The starting design was a 125-residue nanobody modelled against a largely helical surface of bacterial 4-carboxymuconolactone decarboxylase.

Target sequence: MEKDLYEQGLKIRREVVGDAYVDKALNDADSFSLPMQELVTKYCWGDVWARSGLERRDRSLVNLGMIAALNRPDELQAHIRGAINNGVTKDEIREVLLQVAIYCGMPAGLGSFKAARQVFKEMGI

Starting binder sequence: EVQLVESGGGLVQPGGSLRLSCAASGVDLSKYVPGWFRQAPGKGREFVATHRSTSVSSRTNYADSVKGRFTISRDNAGNSVYLQMNSLRAEDTAVYYCLFWPQDIFATSEERYYWGQGTQVTVSS

This is the structural model for those sequences.
Amino acid sequence: MEKDLYEQGLKIRREVVGDAYVDKALNDADSFSLPMQELVTKYCWGDVWARSGLERRDRSLVNLGMIAALNRPDELQAHIRGAINNGVTKDEIREVLLQVAIYCGMPAGLGSFKAARQVFKEMGI
Amino acid sequence: EVQLVESGGGLVQPGGSLRLSCAASGVDLSKYVPGWFRQAPGKGREFVATHRSTSVSSRTNYADSVKGRFTISRDNAGNSVYLQMNSLRAEDTAVYYCLFWPQDIFATSEERYYWGQGTQVTVSS
């Protein structure tokens, strides 16, 4: 079977993000937004996330660092949950966020710690 | 109202086995990631296992301390989650809690984390 980037991407997206989110993203897409949904599904999930050069859990660690640096706390919290689903530990998340504080600024680091602690409290860990 | 009720705990000798059950009501298990946590006296809650299932795949994760000895499973039709515990050791003594996390990592505040009341497991010779 030739791998269709879109179908491979859809599978990985559902595995990492969840079915309800993906269904809503695709069902809500219109002619303006559909090219972005195709770009996300094909190339984010079907290409980059599918590459064997990093394990899925390691890709989650990289994403946490980048999202924390962009100061996007809601996306950070979602991807912390996704990272835990991919086998990332609480201690590993701490190490990533400490690295963020040093290389990207203390406000980004402190804000990211606040966001992470909220997720852990909600999860009871 | 959502309720999670654990059962199957008890006293067992080292090397023995137990099967924990978590019966859920008021929730659609197919939209959640069930898991097990445990808490020994004087310690924080420790991750044991999760069973993430989507429309396209499933994945289990285990704490290193229980890999190869414990098996998580789920029955969506029966709205129940199980933990088969084999080769039990004294350090497995704890109160075991089931937990449901939203499958969708972007779930809104209306989708909550649910915890059971706990069931005692005691491994003693």

Residues were numbered sequentially along each chain, not by an antibody scheme. All structures and effects on binding were computational predictions, not measurements.

In the binder's CDR3, I105 lay against target V17, A78, R81 and G82, with its backbone hydrogen-bonded to V17 and R81, while its neighbours D104 and F106 met target Y21. CDR2 formed hydrogen bonds to target E15, V16, D19 and N86. The binder's aromatic residues F37, W101, Y113 and W115 covered the target's C-terminal stretch, E122 to I125.

Introducing I to Y at position 105 left the binder's predicted affinity about the same. The tyrosine kept the backbone bond to target V17, reached V16 and H79, and hydrogen-bonded to S60, H79 and G82, but gave up the contacts with A78 and R81. These gains and losses may have balanced, and the starting design remained the parent sequence.

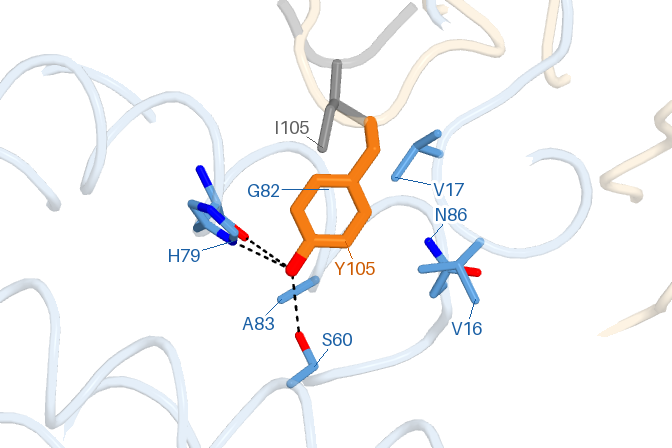
I to Y at position 105, with the old side chain gray, the new one orange and target residues, including V17, S60, H79 and G82, blue. In every panel, a dashed line is a polar contact in that particular model; the text follows the consensus of the predictions, so the two can differ.

The candidate with D to Y at position 104 was predicted to bind far worse. The aspartate had rested against target Y21, whereas the mutant could not be placed reliably on the target. A large ring may not fit there, although no dependable structure was available to show this. The mutation was dropped.

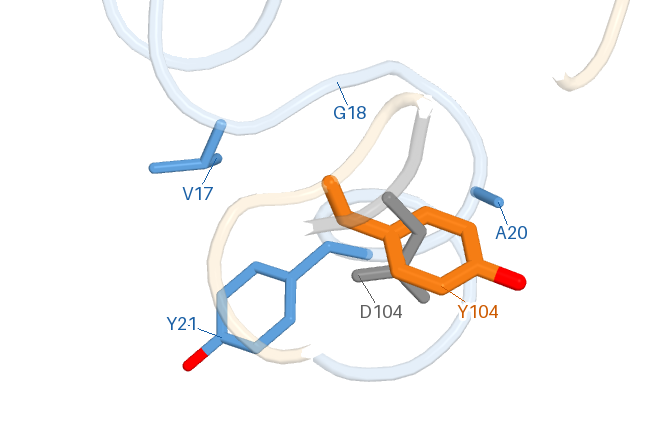
D to Y at position 104, with target V17, G18, A20 and Y21.

The predicted effect of D to N at position 104 together with F to Y at position 106 was stronger binding. Binder N104 still touched target Y21. Binder Y106 preserved the ring's contacts with target V17, Y21 and A78 and added a hydrogen bond to E75. Elsewhere, binder T50 gained a bond to the backbone of target N85. A hydroxyl suits a carboxylate partner, and shedding a negative charge may help at a site with several acidic residues, but neither mutation was tested alone. This candidate became the parent sequence.

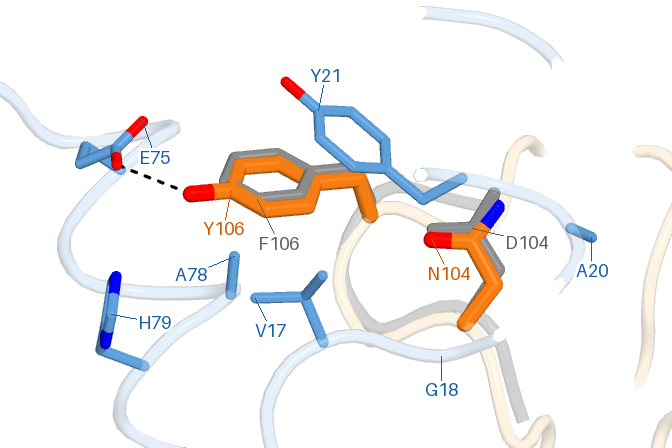
D to N at position 104 and F to Y at position 106, with target V17, Y21, E75 and A78.

Compared with the parent sequence, S to L at position 57 plus Y to R at position 113 produced far looser predicted binding. Binder S57 had hydrogen-bonded to target E15, and binder Y113 had bonded to target R81 while lying against E122 and M123. No credible binding mode emerged for the pair, which was discarded. Leucine lacks a hydroxyl and arginine could be repelled by R81, so either might have been responsible.

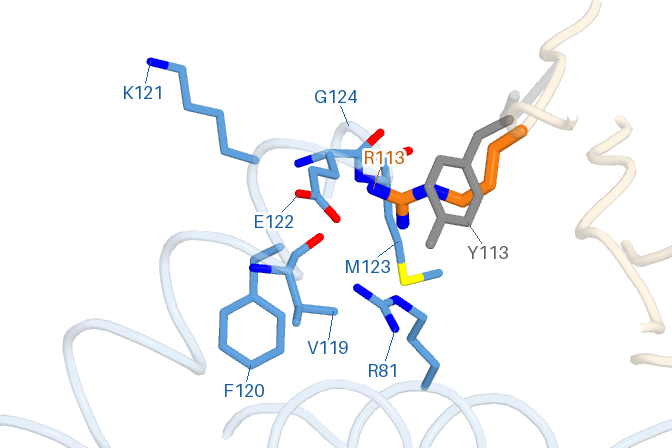
Y to R at position 113, with the candidate laid onto the earlier design's pose beside target R81, E122 and M123.

Introducing R to L at position 52 kept the computed affinity roughly level. The arginine had hydrogen-bonded to the backbone of target E15 and V16, whereas leucine only grazed E15 and N86. Binder I105 meanwhile gained contact with target R81 and G82. The arginine's bonds therefore appeared dispensable, but the parent sequence was unchanged.

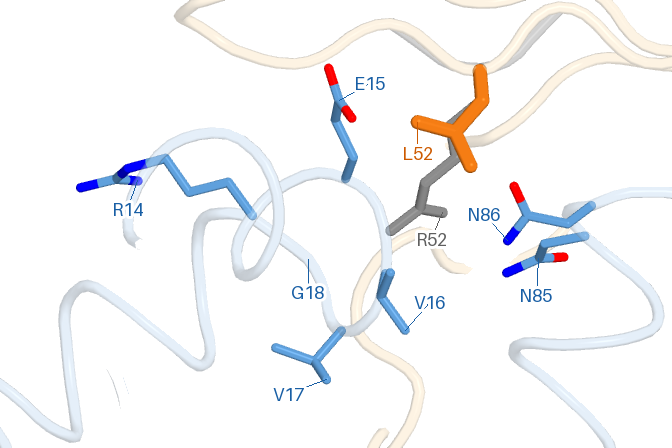
R to L at position 52, with target E15, V16, N85 and N86.

With T to R at position 50 and I to F at position 105, the binder was expected to bind much more weakly. Binder T50 had bonded to the backbone of target N85, and binder I105 had sat against target V17 and A78. The candidate had no well-defined position on the target and was set aside. Both mutations added bulk at close contacts, which suggested crowding without identifying its source.

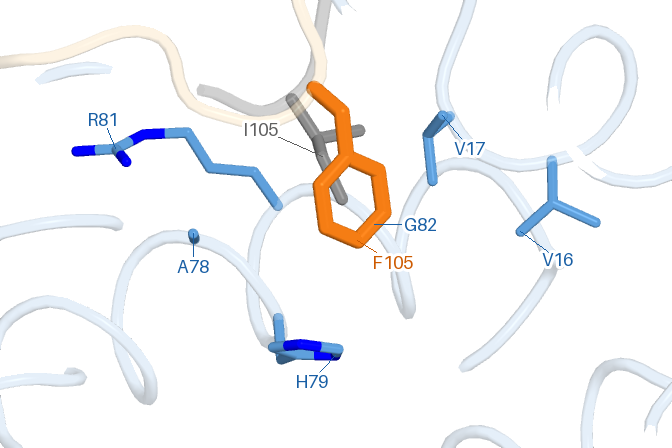
I to F at position 105, with target V17, A78, H79 and R81.

The effect of pairing T to R at position 50 with I to Y at position 105 was far weaker predicted binding. No reliable complex showed what became of the contacts with target N85, V17 and A78, and the pair was not kept. Because tyrosine alone had been tolerated at position 105, albeit in the starting design, the long, charged arginine at position 50 was the more plausible cause. It was never tested by itself.

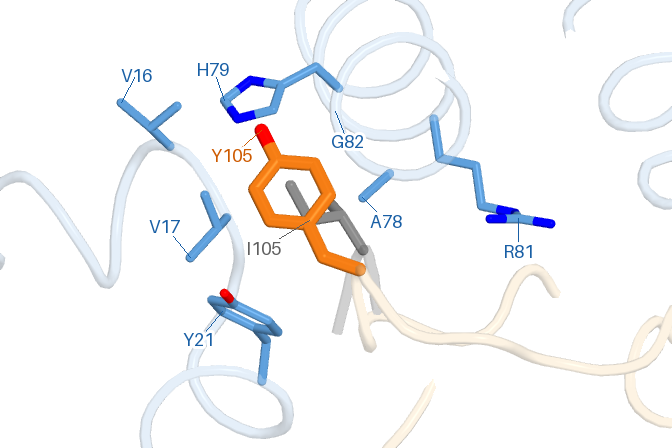
I to Y at position 105, with target V17, Y21, A78 and R81.

Y to R at position 113 alone produced far looser modelled binding than the parent sequence. The tyrosine had offered a hydroxyl to target R81 and a ring to E122 and M123, while the mutant's placement was uncertain. Losing that ring and bringing a positive charge near R81 probably outweighed any attraction to E122. This mutation could by itself account for the earlier loss when it was paired with L57, and Y113 was retained.

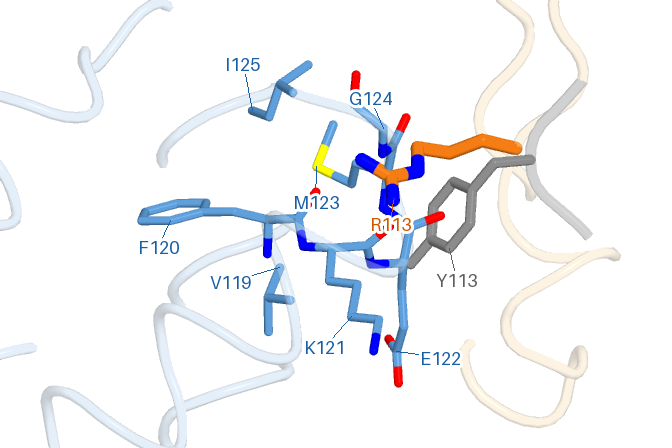
Y to R at position 113, with the candidate laid onto the earlier design's pose beside target V119 to I125.

Introducing R to H at position 59 and I to V at position 105 lowered the predicted affinity. Histidine removed an arginine that had sat close to the like-charged target R56, but made only marginal contact with N86. Valine preserved the backbone bonds to target V17 and R81 and still touched A78, while binder W101 lost contact with target N85. The contacts did not clearly explain the decline or assign it to either mutation. Neither was carried forward.

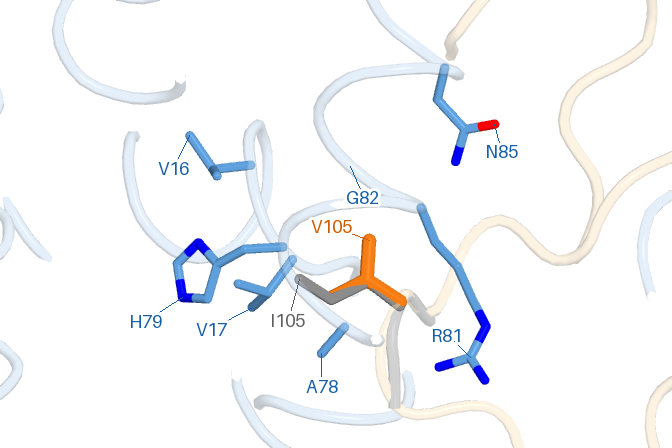
I to V at position 105, with target V17, A78, R81 and G82.

The candidate carrying W to L at position 101 was predicted to bind about as well as the parent sequence. Tryptophan had spanned target R81, I84, N85 and M123, of which leucine reached only N85. A new hydrogen bond from the backbone of binder P102 to target N85 may have compensated. The large ring seemed less important than its footprint suggested, although it stayed in the parent sequence.

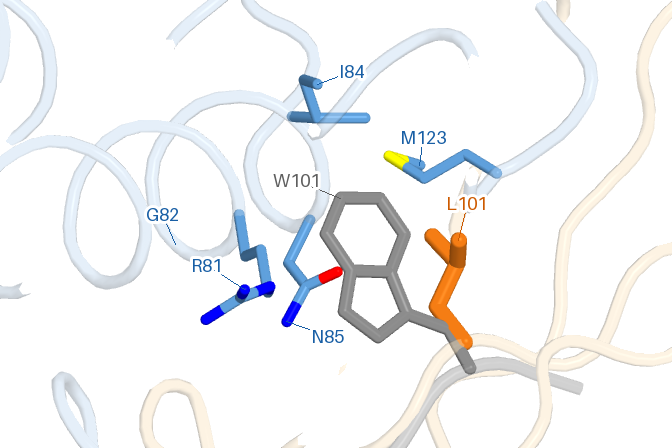
W to L at position 101, with target R81, I84, N85 and M123.

The effect of R to I at position 52 was stronger computed binding. In place of the arginine's bonds to the backbone of target E15 and V16, isoleucine rested against E15 and N85. Binder I105 also regained contact with target R81, as it had with L52. Since leucine had removed the same charge without benefit, shape was the likelier explanation: isoleucine branches nearer the backbone and may have filled this space more closely. This candidate became the parent sequence.

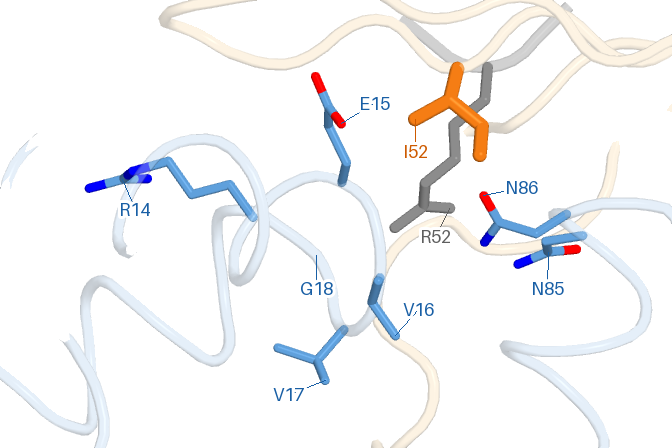
R to I at position 52, with target E15, V16, N85 and N86.

Relative to that parent sequence, L to F at position 99 produced tighter predicted binding. Neither side chain made persistent contact with the target. Binder T50, however, gained packing against target N85, and binder W101 exchanged its contact with N85 for one with target I125. The phenylalanine may have acted indirectly by supporting these interface residues, though the contacts did not establish a mechanism. The mutation was carried forward.

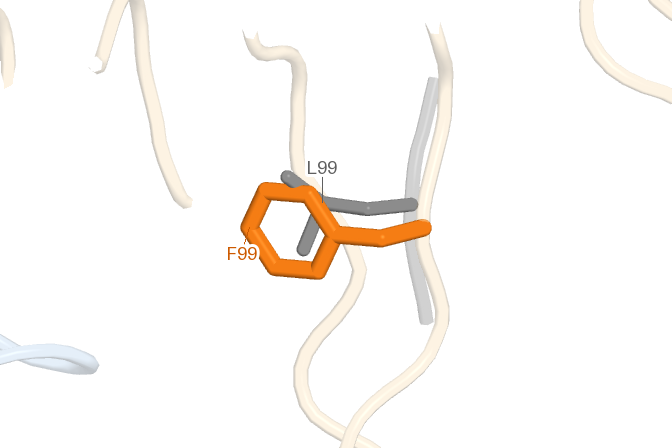
L to F at position 99, with no target residue near enough to be drawn.

Introducing P to A at position 34 left the computed affinity essentially unchanged. This CDR1 position had no lasting contact with the target in either form, and the only addition was a contact between binder Q103 and target D19. Proline's rigidity appeared to matter little here, and the mutation was not adopted.

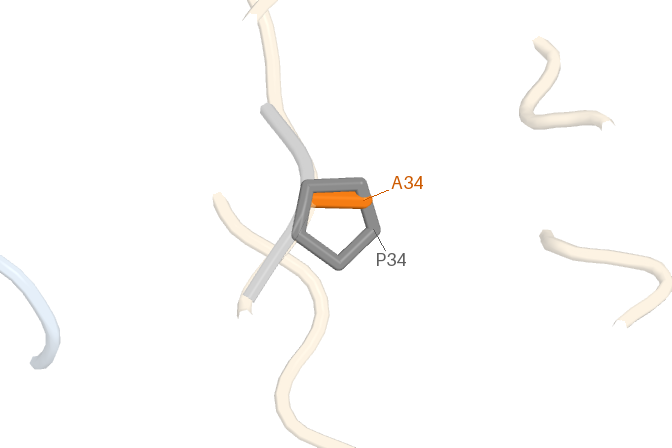
P to A at position 34, with no target residue within drawing range.

The candidate combining P to A at position 34 with E to Q at position 111 was predicted to bind about the same. Neither position engaged the target steadily before or after, and binder Q103 again settled against target D19. Removing a charge that had no target partner brought no evident benefit, so the parent sequence stood.

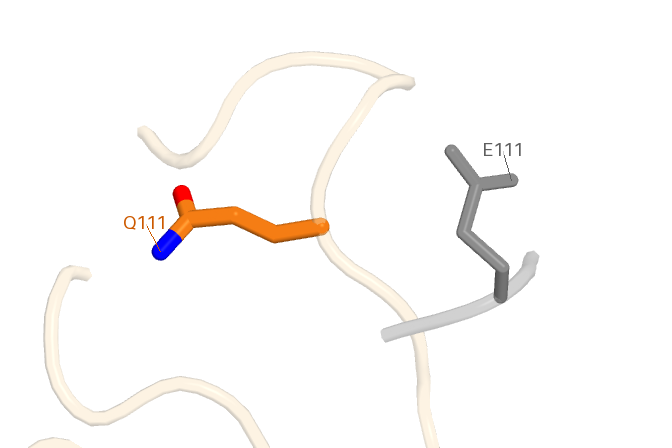
E to Q at position 111, with the old binder laid onto the new pose and no target residue close enough to show.

The effect of S to L at position 57 alone was much weaker modelled binding. Serine had touched target K11 and hydrogen-bonded to E15. Leucine lay against E15 without that bond, and binder N61 also lost its bond to the backbone of target N85. Covering a carboxylate with a nonpolar group while removing its bonding partner was a plausible cause. The serine was retained.

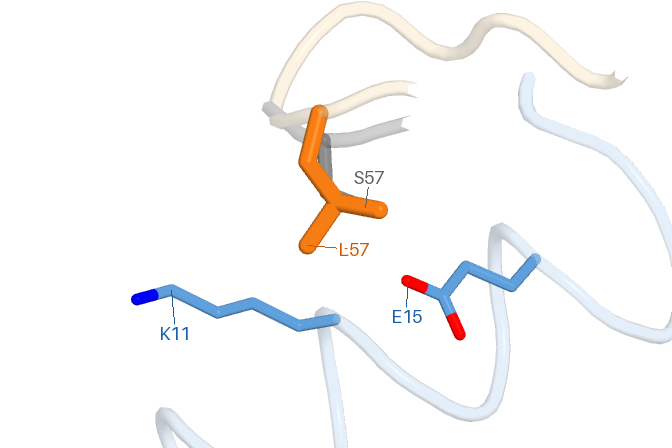
S to L at position 57, with target K11 and E15.

The best design overall carried R to I at position 52, L to F at position 99, D to N at position 104 and F to Y at position 106. It was predicted to bind far better than the starting design, and its interface was modelled with confidence.

Final binder sequence: EVQLVESGGGLVQPGGSLRLSCAASGVDLSKYVPGWFRQAPGKGREFVATHISTSVSSRTNYADSVKGRFTISRDNAGNSVYLQMNSLRAEDTAVYYCFFWPQNIYATSEERYYWGQGTQVTVSS

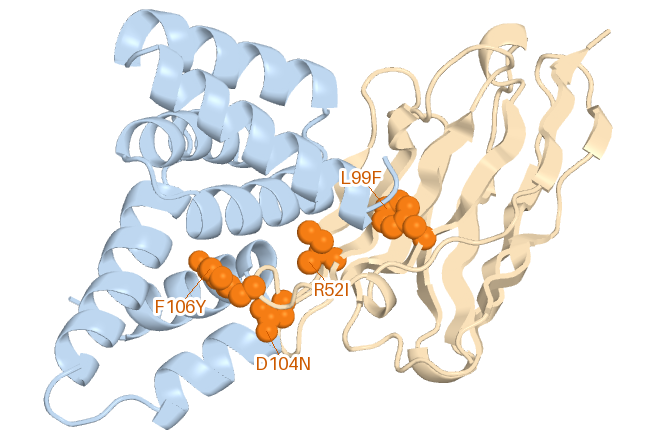
The whole final complex, with the target pale blue, the binder pale orange and side chains that differ from the start as orange spheres.

Taken together, the predictions favored a CDR3 seated on target V17, Y21 and A78, with the backbone of binder position 105 bonded to target V17. Isoleucine suited that position, and tyrosine was tolerated in the starting design. On either side, the preferred pair was a neutral amide at 104 and a tyrosine at 106 able to reach target E75. The predictions also favored a small hydrogen-bond donor at binder position 57 for target E15, a tyrosine at 113 for target R81, E122 and M123, and a β-branched hydrophobic residue at 52 against target E15 and N85. Phenylalanine at binder position 99 helped without steady target contact, while positions 34, 101 and 111 tolerated the changes tried. The predictions disfavored leucine at 57, tyrosine at 104, arginine at 113, the combination of H59 with V105 and, less certainly, arginine in place of the small, polar T50.